# Nanobody substitutions against an ACB domain-containing protein

The target was an ACB domain-containing protein from Clavicipitaceae.

Target sequence: MPAKPFTPTDNEAFNQAVAAANKFSDEGVQVSKDDQLRLYGLFKFSIGEEAPKGGLFDPTRRYMYDAYKKVVDEGKTVKEAQDEYVALVDKLKASGDKA

Starting nanobody, numbered sequentially along the chain: QVQLQESGGGLVQAGGSLRLSCAASERKILILNYGWFRQGPGKEREFAAAIDLSDGSTYYADSVKGRFTISRDNDKNTVYLQMNSLKPDDTAVYYCAASKVYVPVNPYDPASYNYWGQGTQVTVSS

Predicted complex (target, then binder):
């Protein structure tokens, strides 16, 4: 099992949700592209990092940046983004568990 | 699930070049990083190169810097490793790896990669 190292935050529920999301592929949890992008944007905001601006000619880069910018534009606090990340991970785990 | 398939390995004389390709078979998973790792005879698997798709940043092991170039196809889930000025010490099985967009990634750390190919042999003769 590959471990996913990241610097844990002081929000343990969020840290646990990140670890759970890391296991989704091993557990067969299906995550839509929209949810993958939402999780990415929430994750970057939750750890206090900015998503890189995408290049004009790379759609994947642009979609990642747009997902982060959407979180910024919603006016969330870091804590609110962490809570939403937790909720989305819990929802995906419950709905996608063992298809 | 993402399946990664490497190609382009083979036998080459020292000083020569090879281009490795890695094709991803799944389109439902968004990839943040591709990486190339290698395992030489009697050695542990080690980092060679990575590309971060969010900003195009590239990362190289010191042992390959200036000789290897990682790149990707704009249209495809395909990444390349151009290997120039090859040395016998570059002999290894080369593995492609990929990480998904919504989890943490250290591009140098194999533990950050969720999907791995089967490997392609590169042999550099003296």
């Amino acid at each position: 099992m590959p471990a996913k190292p990241f610097t844990p935050t002081d929000n343990e529920a969020f840290n646990q949700a990140v670890a759970a999301a890391n296991k989704f592929s091993d557990e067969g949890v299906q995550v839509s592209k929209d949810d993958q992008l939402r999780l990415y944007g929430l994750f970057k905001f939750s750890i206090g990092e900015e998503a890189p601006k995408g290049g004009l000619f790379d759609p994947t880069r642009r979609y990642m940046y747009d997902a982060y910018k959407k979180v910024v534009d919603e006016g969330k606090t870091v804590k609110e983004a962490q809570d939403e990340y937790v909720a989305l991970v819990d929802k995906l785990k419950a709905s996608g568990d063992k298809a | 699930q993402v399946q990664l398939q490497e190609s382009g390995g083979g036998l080459v004389q020292a000083g020569g070049s090879l281009r490795l390709s890695c094709a991803a078979s799944e389109r439902k998973i968004l990839i943040l990083n591709y990486g190339w790792f290698r395992q030489g005879p009697g050695k542990e698997r080690e980092f060679a190169a990575a590309i971060d798709l969010s900003d195009g940043s590239t990362y190289y092991a010191d042992s390959v810097k200036g000789r290897f170039t990682i790149s990707r196809d704009n249209d495809k889930n395909t990444v390349y490793l151009q290997m120039n000025s090859l040395k016998p010490d570059d002999t290894a099985v080369y593995y492609c790896a990929a990480s998904k967009v919504y989890v943490p990634v250290n591009p140098y750390d194999p533990a950050s990669y969720n999907y791995w190919g089967q490997g392609t042999q590169v042999t550099v003769s003296s």

All structures and outcomes described here were computed, not measured.

## Ile31Val and Pro104Glu

The first candidate combined Ile31Val in CDR1 with Pro104Glu in CDR3 and was predicted to bind far worse than the starting design, which remained the reference. Pro104 had rested against target Phe6, Val18 and Phe43, whereas Ile31 only grazed the target. No reliable complex emerged. A charge on that hydrophobic patch was a plausible cause, although neither substitution was tested alone.

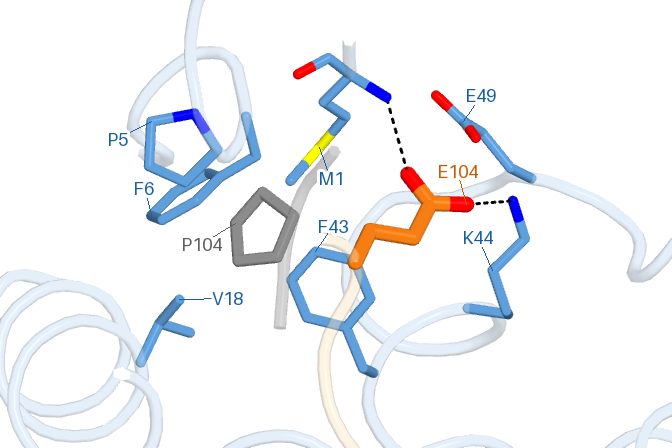
Pro104Glu near target Phe6, Val18 and Phe43, with the old side chain gray, the new one orange and target residues blue. Only one of the repeated predictions is pictured each time, with dashes for its possible hydrogen bonds; only those that persist from model to model count as bonds in the text.

## Lys28Asn

Lys28Asn in CDR1 left predicted affinity about level and was not kept. Both residues hydrogen-bonded to target Gln36 through their backbone, an interaction that asks little of the side chain.

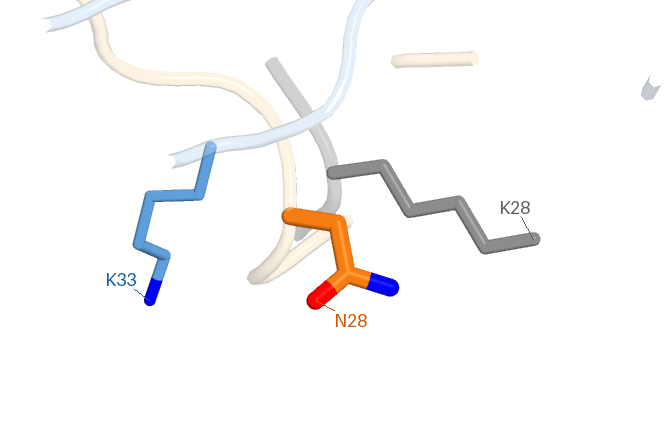
Lys28Asn beside target Lys33.

## Ser99Glu and Val101Leu

With Ser99Glu and Val101Leu in CDR3, predicted affinity fell, and both were dropped. Leu101 retained valine's contacts with target Gln36, Tyr40 and Met64 and added Leu37, while position 99 went from no steady contact to brushing target Asn22. Between them, binder Lys100 lost its hydrogen bonds to the backbone of target Ala21 and Asn22, suggesting that the extra bulk shifted the loop.

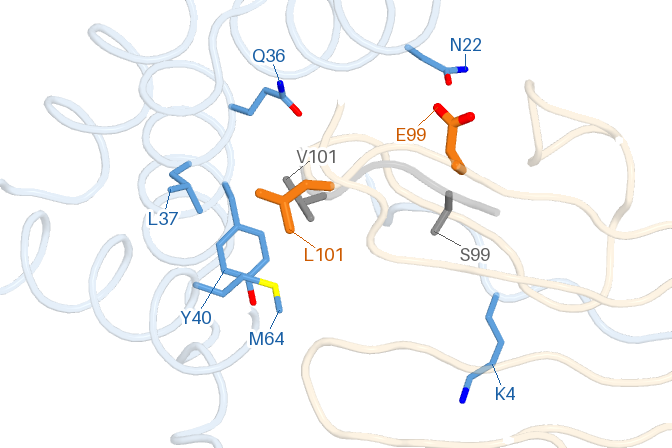
Val101Leu and Ser99Glu with target Asn22, Gln36, Leu37, Tyr40 and Met64.

## Pro104Trp and Asn114Lys

The CDR3 pair Pro104Trp and Asn114Lys underperformed the reference in silico and was discarded. Tryptophan still met target Phe6 and Phe43 but exchanged Val18 for Pro5, perhaps being too large to sit as proline had. Lys114 replaced a hydrogen bond to target Asn22 with packing and formed a salt bridge with target Asp26. Binder Lys100 again lost its bonds to the target backbone.

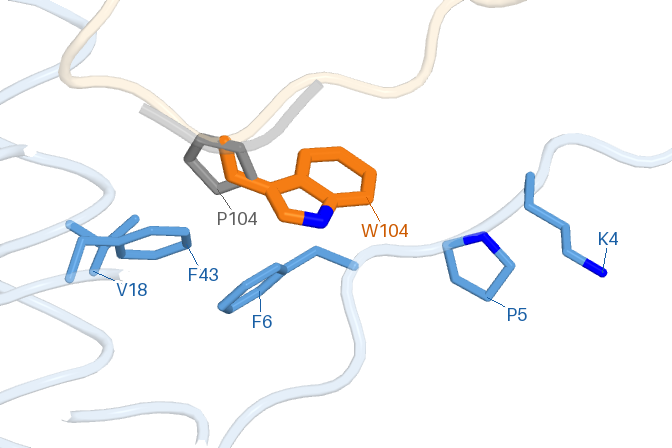
Pro104Trp among target Pro5, Phe6, Val18 and Phe43.

## Tyr115His

The predicted effect of Tyr115His in CDR3 was negative, so tyrosine stayed. Its ring had lain against target Ser25, which the smaller histidine scarcely reached. The lost packing may have mattered in this background.

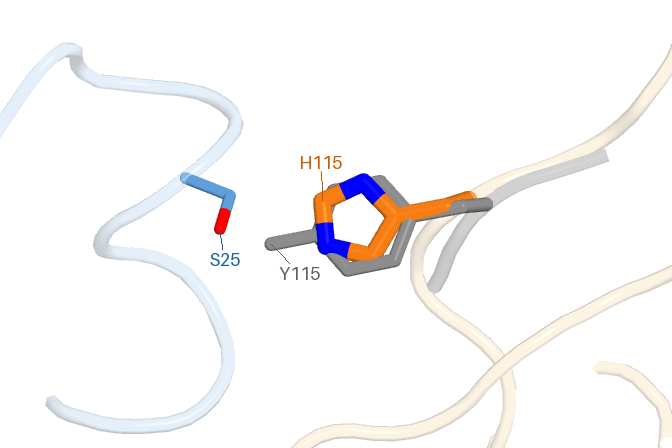
Tyr115His beside target Ser25.

## Asp55Glu and Ser112Gln

Asp55Glu in CDR2 and Ser112Gln in CDR3 together decreased predicted affinity and were set aside. Either acid at position 55 packed against target Pro52, and neither residue at 112 engaged the target steadily. The contacts did not explain the decline.

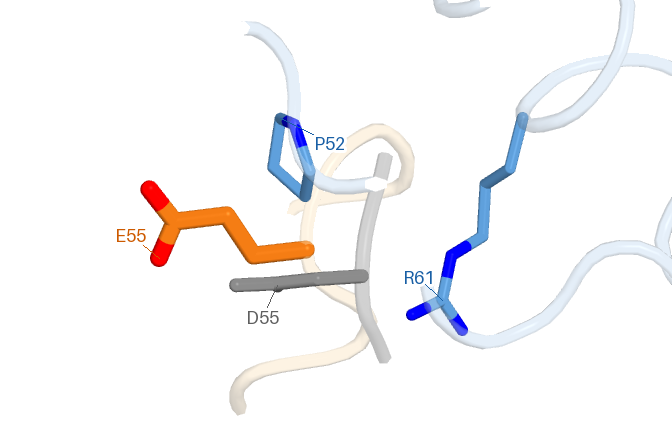
Asp55Glu near target Pro52 and Arg61.

## Tyr102Gln and Val103Gly

When Tyr102Gln and Val103Gly entered CDR3, predicted affinity fell steeply, and the reference stood. Tyr102 had nestled among target Ala21, Phe24, Gln36 and Leu39, with Val103 against Ala21 and Asn22. The candidate could not be placed confidently on the target. Losing the ring and its branched neighbour probably removed much nonpolar packing, and glycine may also have loosened the loop.

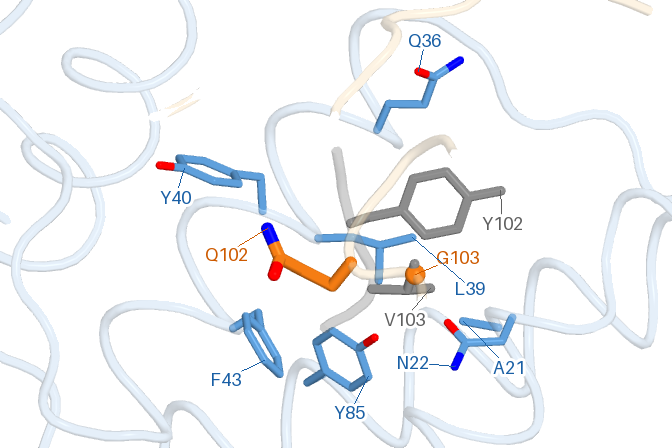
Tyr102Gln and Val103Gly with target Ala21, Asn22, Gln36 and Leu39.

## Leu30Ile

The candidate carrying Leu30Ile in CDR1 was predicted to bind better and became the reference. Like leucine, isoleucine packed against target Lys33, Gln36 and Leu37 and made a backbone hydrogen bond to Gln36. Elsewhere, binder Asn114 lost its bond to target Asn22. Branching nearer the backbone may have improved the fit, but the contacts showed no clear cause.

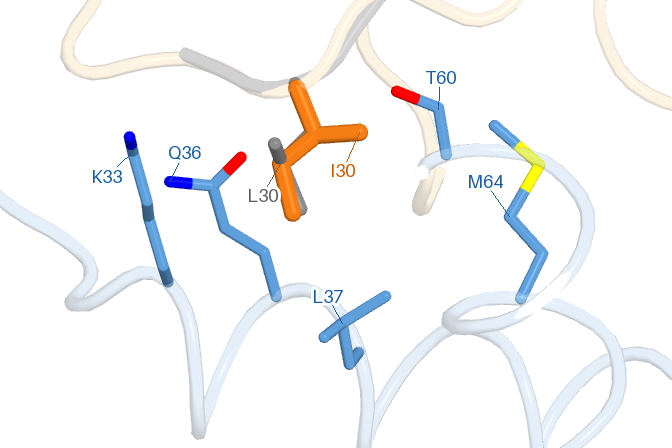
Leu30Ile beside target Lys33, Gln36 and Leu37.

## Leu53Pro and Tyr102Phe

Pairing Leu53Pro in CDR2 with Tyr102Phe in CDR3 had a strongly negative predicted effect, and neither was retained. Phe102 kept tyrosine's contacts and added target Val31 and Tyr40. Position 53, however, traded a backbone hydrogen bond to target Arg61 for packing against Met64, and binder Ile30 lost its hold on target Gln36 and Leu37. Proline's constrained backbone may have disturbed both CDR2 and CDR1, although the missing tyrosine hydroxyl could also have contributed.

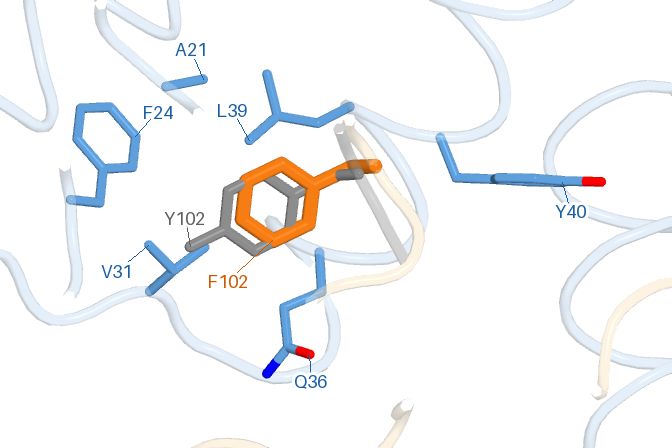
Tyr102Phe among target Ala21, Phe24, Val31, Gln36, Leu39 and Tyr40.

## Pro104Gly and Tyr115Ser

Pro104Gly with Tyr115Ser, both in CDR3, greatly underperformed in silico and went no further. In the reference, Pro104 covered target Phe6, Val18 and Phe43, and Tyr115 hydrogen-bonded to target Ser25. No dependable binding arrangement was found for the candidate. Glycine offers neither proline's nonpolar ring nor its rigidity, which probably accounted for part of the loss.

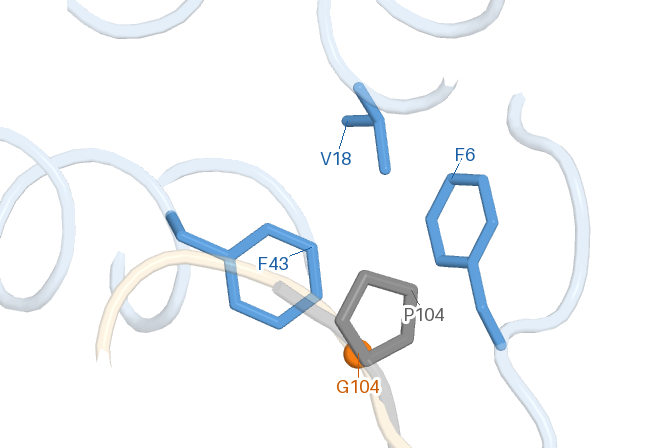
Pro104Gly facing target Phe6, Val18 and Phe43.

## Tyr108Asn

Tyr108Asn in CDR3 made little difference to predicted affinity and was not adopted. Packing against target Ala3 dwindled to a marginal touch, and binder Tyr102 lost its backbone hydrogen bond to target Tyr85. Neither contact appeared essential.

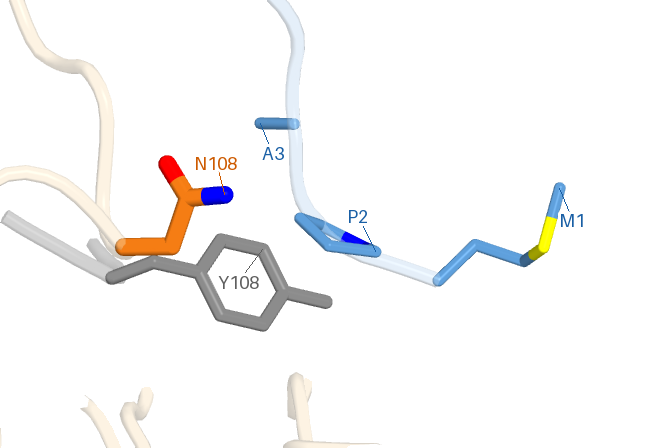
Tyr108Asn near target Met1, Pro2 and Ala3.

## Leu32Lys and Gly56Ala

With Leu32Lys in CDR1 and Gly56Ala in CDR2, predicted affinity rose, and both joined Ile30 in the reference. Leu32 had touched target Met64, whereas Lys32 lay against target Tyr40, whose aromatic ring could suit lysine's long chain and positive charge. Ala56, like glycine, only skimmed target Arg61, but might have stiffened its loop. Either substitution could have produced the gain, which came even though binder Lys100 lost its bonds to the backbone of target Ala21 and Asn22.

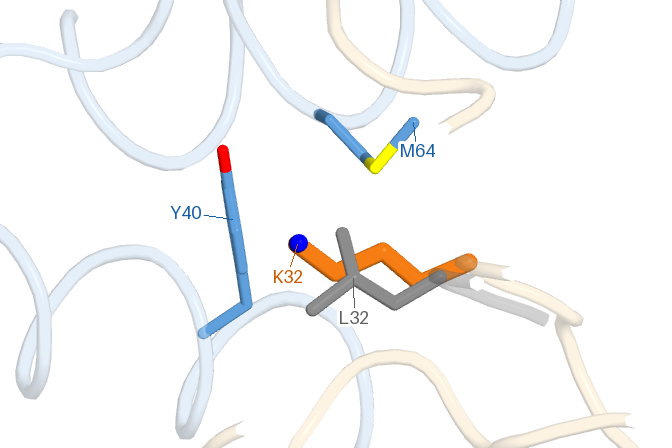
Leu32Lys with target Tyr40 and Met64.

## Tyr102Leu and Val103Tyr

A candidate bearing Tyr102Leu and Val103Tyr in CDR3 was predicted to bind much worse and was rejected. Tyr102 had filled the site lined by target Ala21, Phe24, Val31, Gln36 and Leu39, while Val103 touched target Asn22. The new complex was too uncertain to interpret. An aromatic ring one position along apparently could not stand in for the original.

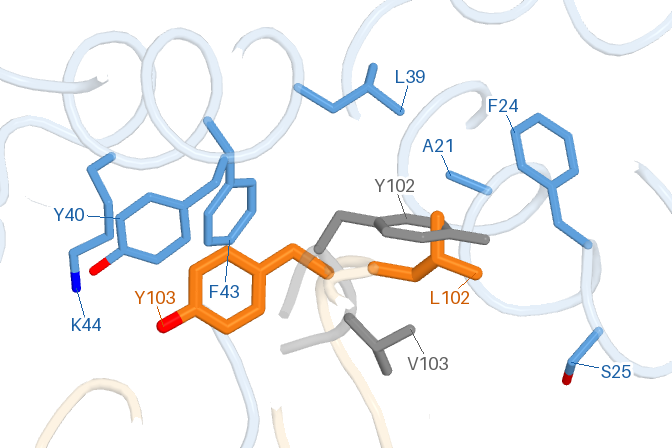
Tyr102Leu and Val103Tyr near target Ala21, Phe24, Leu39 and Phe43.

## Lys28Asn

Tried again on the updated reference, Lys28Asn in CDR1 had an essentially neutral predicted effect, and lysine stayed. The backbone hydrogen bond to target Gln36 once more survived the exchange.

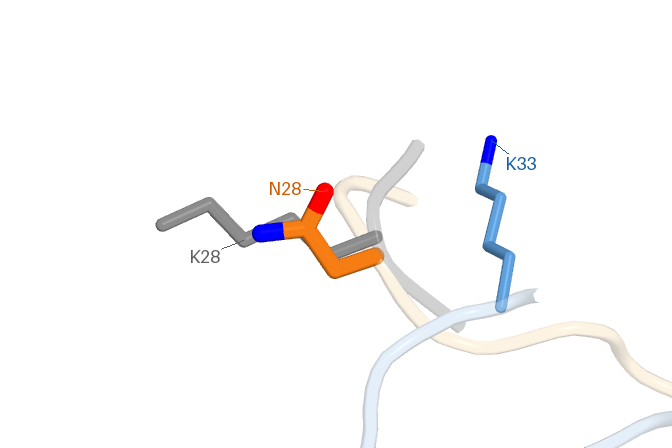
Lys28Asn next to target Lys33.

## Val101Trp and Pro104Tyr

Introducing Val101Trp and Pro104Tyr into CDR3 sharply decreased predicted affinity, leaving the reference unchanged. Val101 had fitted against target Gln36, Tyr40 and Met64, and Pro104 against target Pro5, Phe6, Val18 and Phe43. No convincing complex was modelled, plausibly because large aromatics crowded sites that suited compact residues.

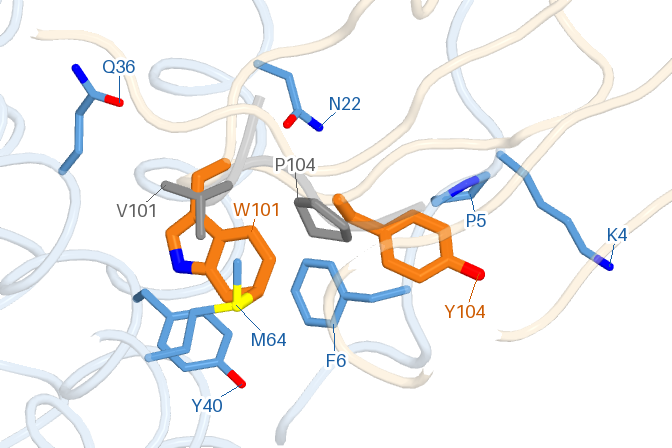
Pro104Tyr and Val101Trp with target Pro5, Phe6, Gln36, Tyr40 and Met64.

## Ala111Lys

Ala111Lys in CDR3 roughly matched the reference in silico and was not carried forward. Neither residue made lasting contact with the target, so the added charge probably faced solvent.

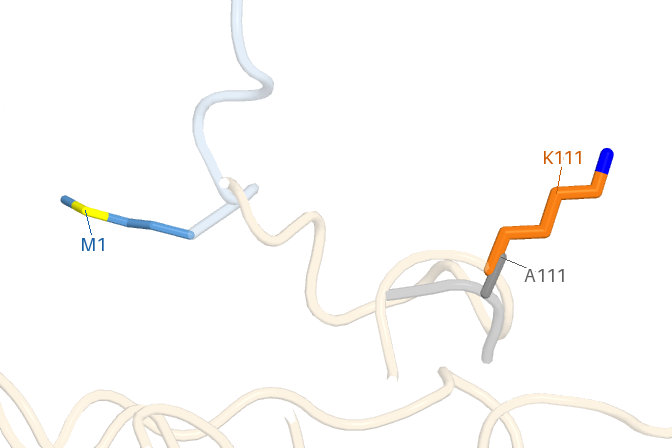
Ala111Lys near target Met1.

## Lys100Arg and Tyr115Asn

Lys100Arg and Tyr115Asn in CDR3 increased predicted affinity, making this candidate the reference. Arg100 preserved the hydrogen bond that lysine had been making to target Ser25 and also packed against that residue. Asn115 gave up tyrosine's bond to the same serine, and binder Lys32 gained contact with target Met64. Arginine's broad guanidinium group may have compensated for a smaller residue at 115, but the two effects were not separated.

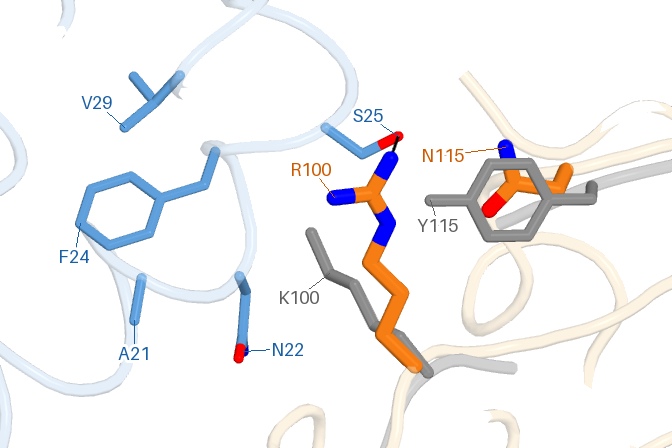
Lys100Arg and Tyr115Asn around target Ala21, Asn22, Phe24, Ser25 and Val29.

## The resulting design

The best design carried Leu30Ile, Leu32Lys, Gly56Ala, Lys100Arg and Tyr115Asn. It was predicted to bind far better than the starting nanobody, with a confidently modelled interface.

Final sequence: QVQLQESGGGLVQAGGSLRLSCAASERKIIIKNYGWFRQGPGKEREFAAAIDLSDASTYYADSVKGRFTISRDNDKNTVYLQMNSLKPDDTAVYYCAASRVYVPVNPYDPASYNNWGQGTQVTVSS

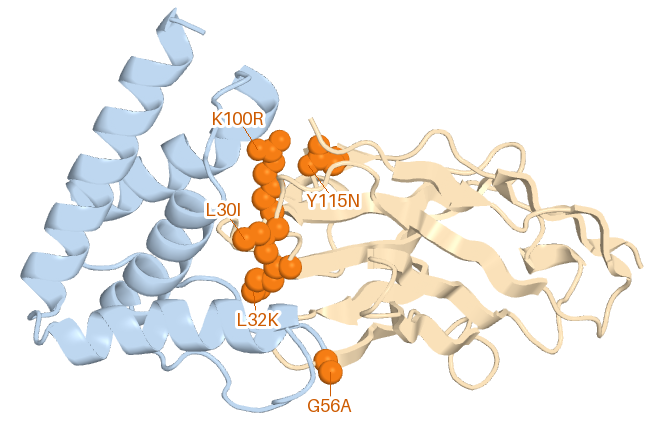
The whole final complex, with the target pale blue, the binder pale orange and the side chains that differ from the start as orange spheres.

## What the predictions favored

The predictions favored a closely fitted, largely nonpolar CDR3 core. Compact Val101 sat against target Gln36, Tyr40 and Met64, aromatic Tyr102 among target Ala21, Phe24, Val31 and Leu39, Val103 beside target Asn22, and Pro104 on target Phe6, Val18 and Phe43. Every candidate that altered this stretch lost predicted affinity, though each carried two substitutions.

Around that core, isoleucine was preferred to leucine at binder position 30. Long basic side chains were favored at 32, facing target Tyr40 and Met64, and at 100, facing target Ser25, on the evidence of pairs with Ala56 and Asn115 respectively. Positions 28, 108 and 111 tolerated the replacements tried.

The same predictions argued against charge, glycine or large aromatics at 104, extra bulk at 101, loss of the ring at 102, and proline at 53. Added contacts alone were a poor guide: the gains all came from adjusting the surroundings while leaving the core intact.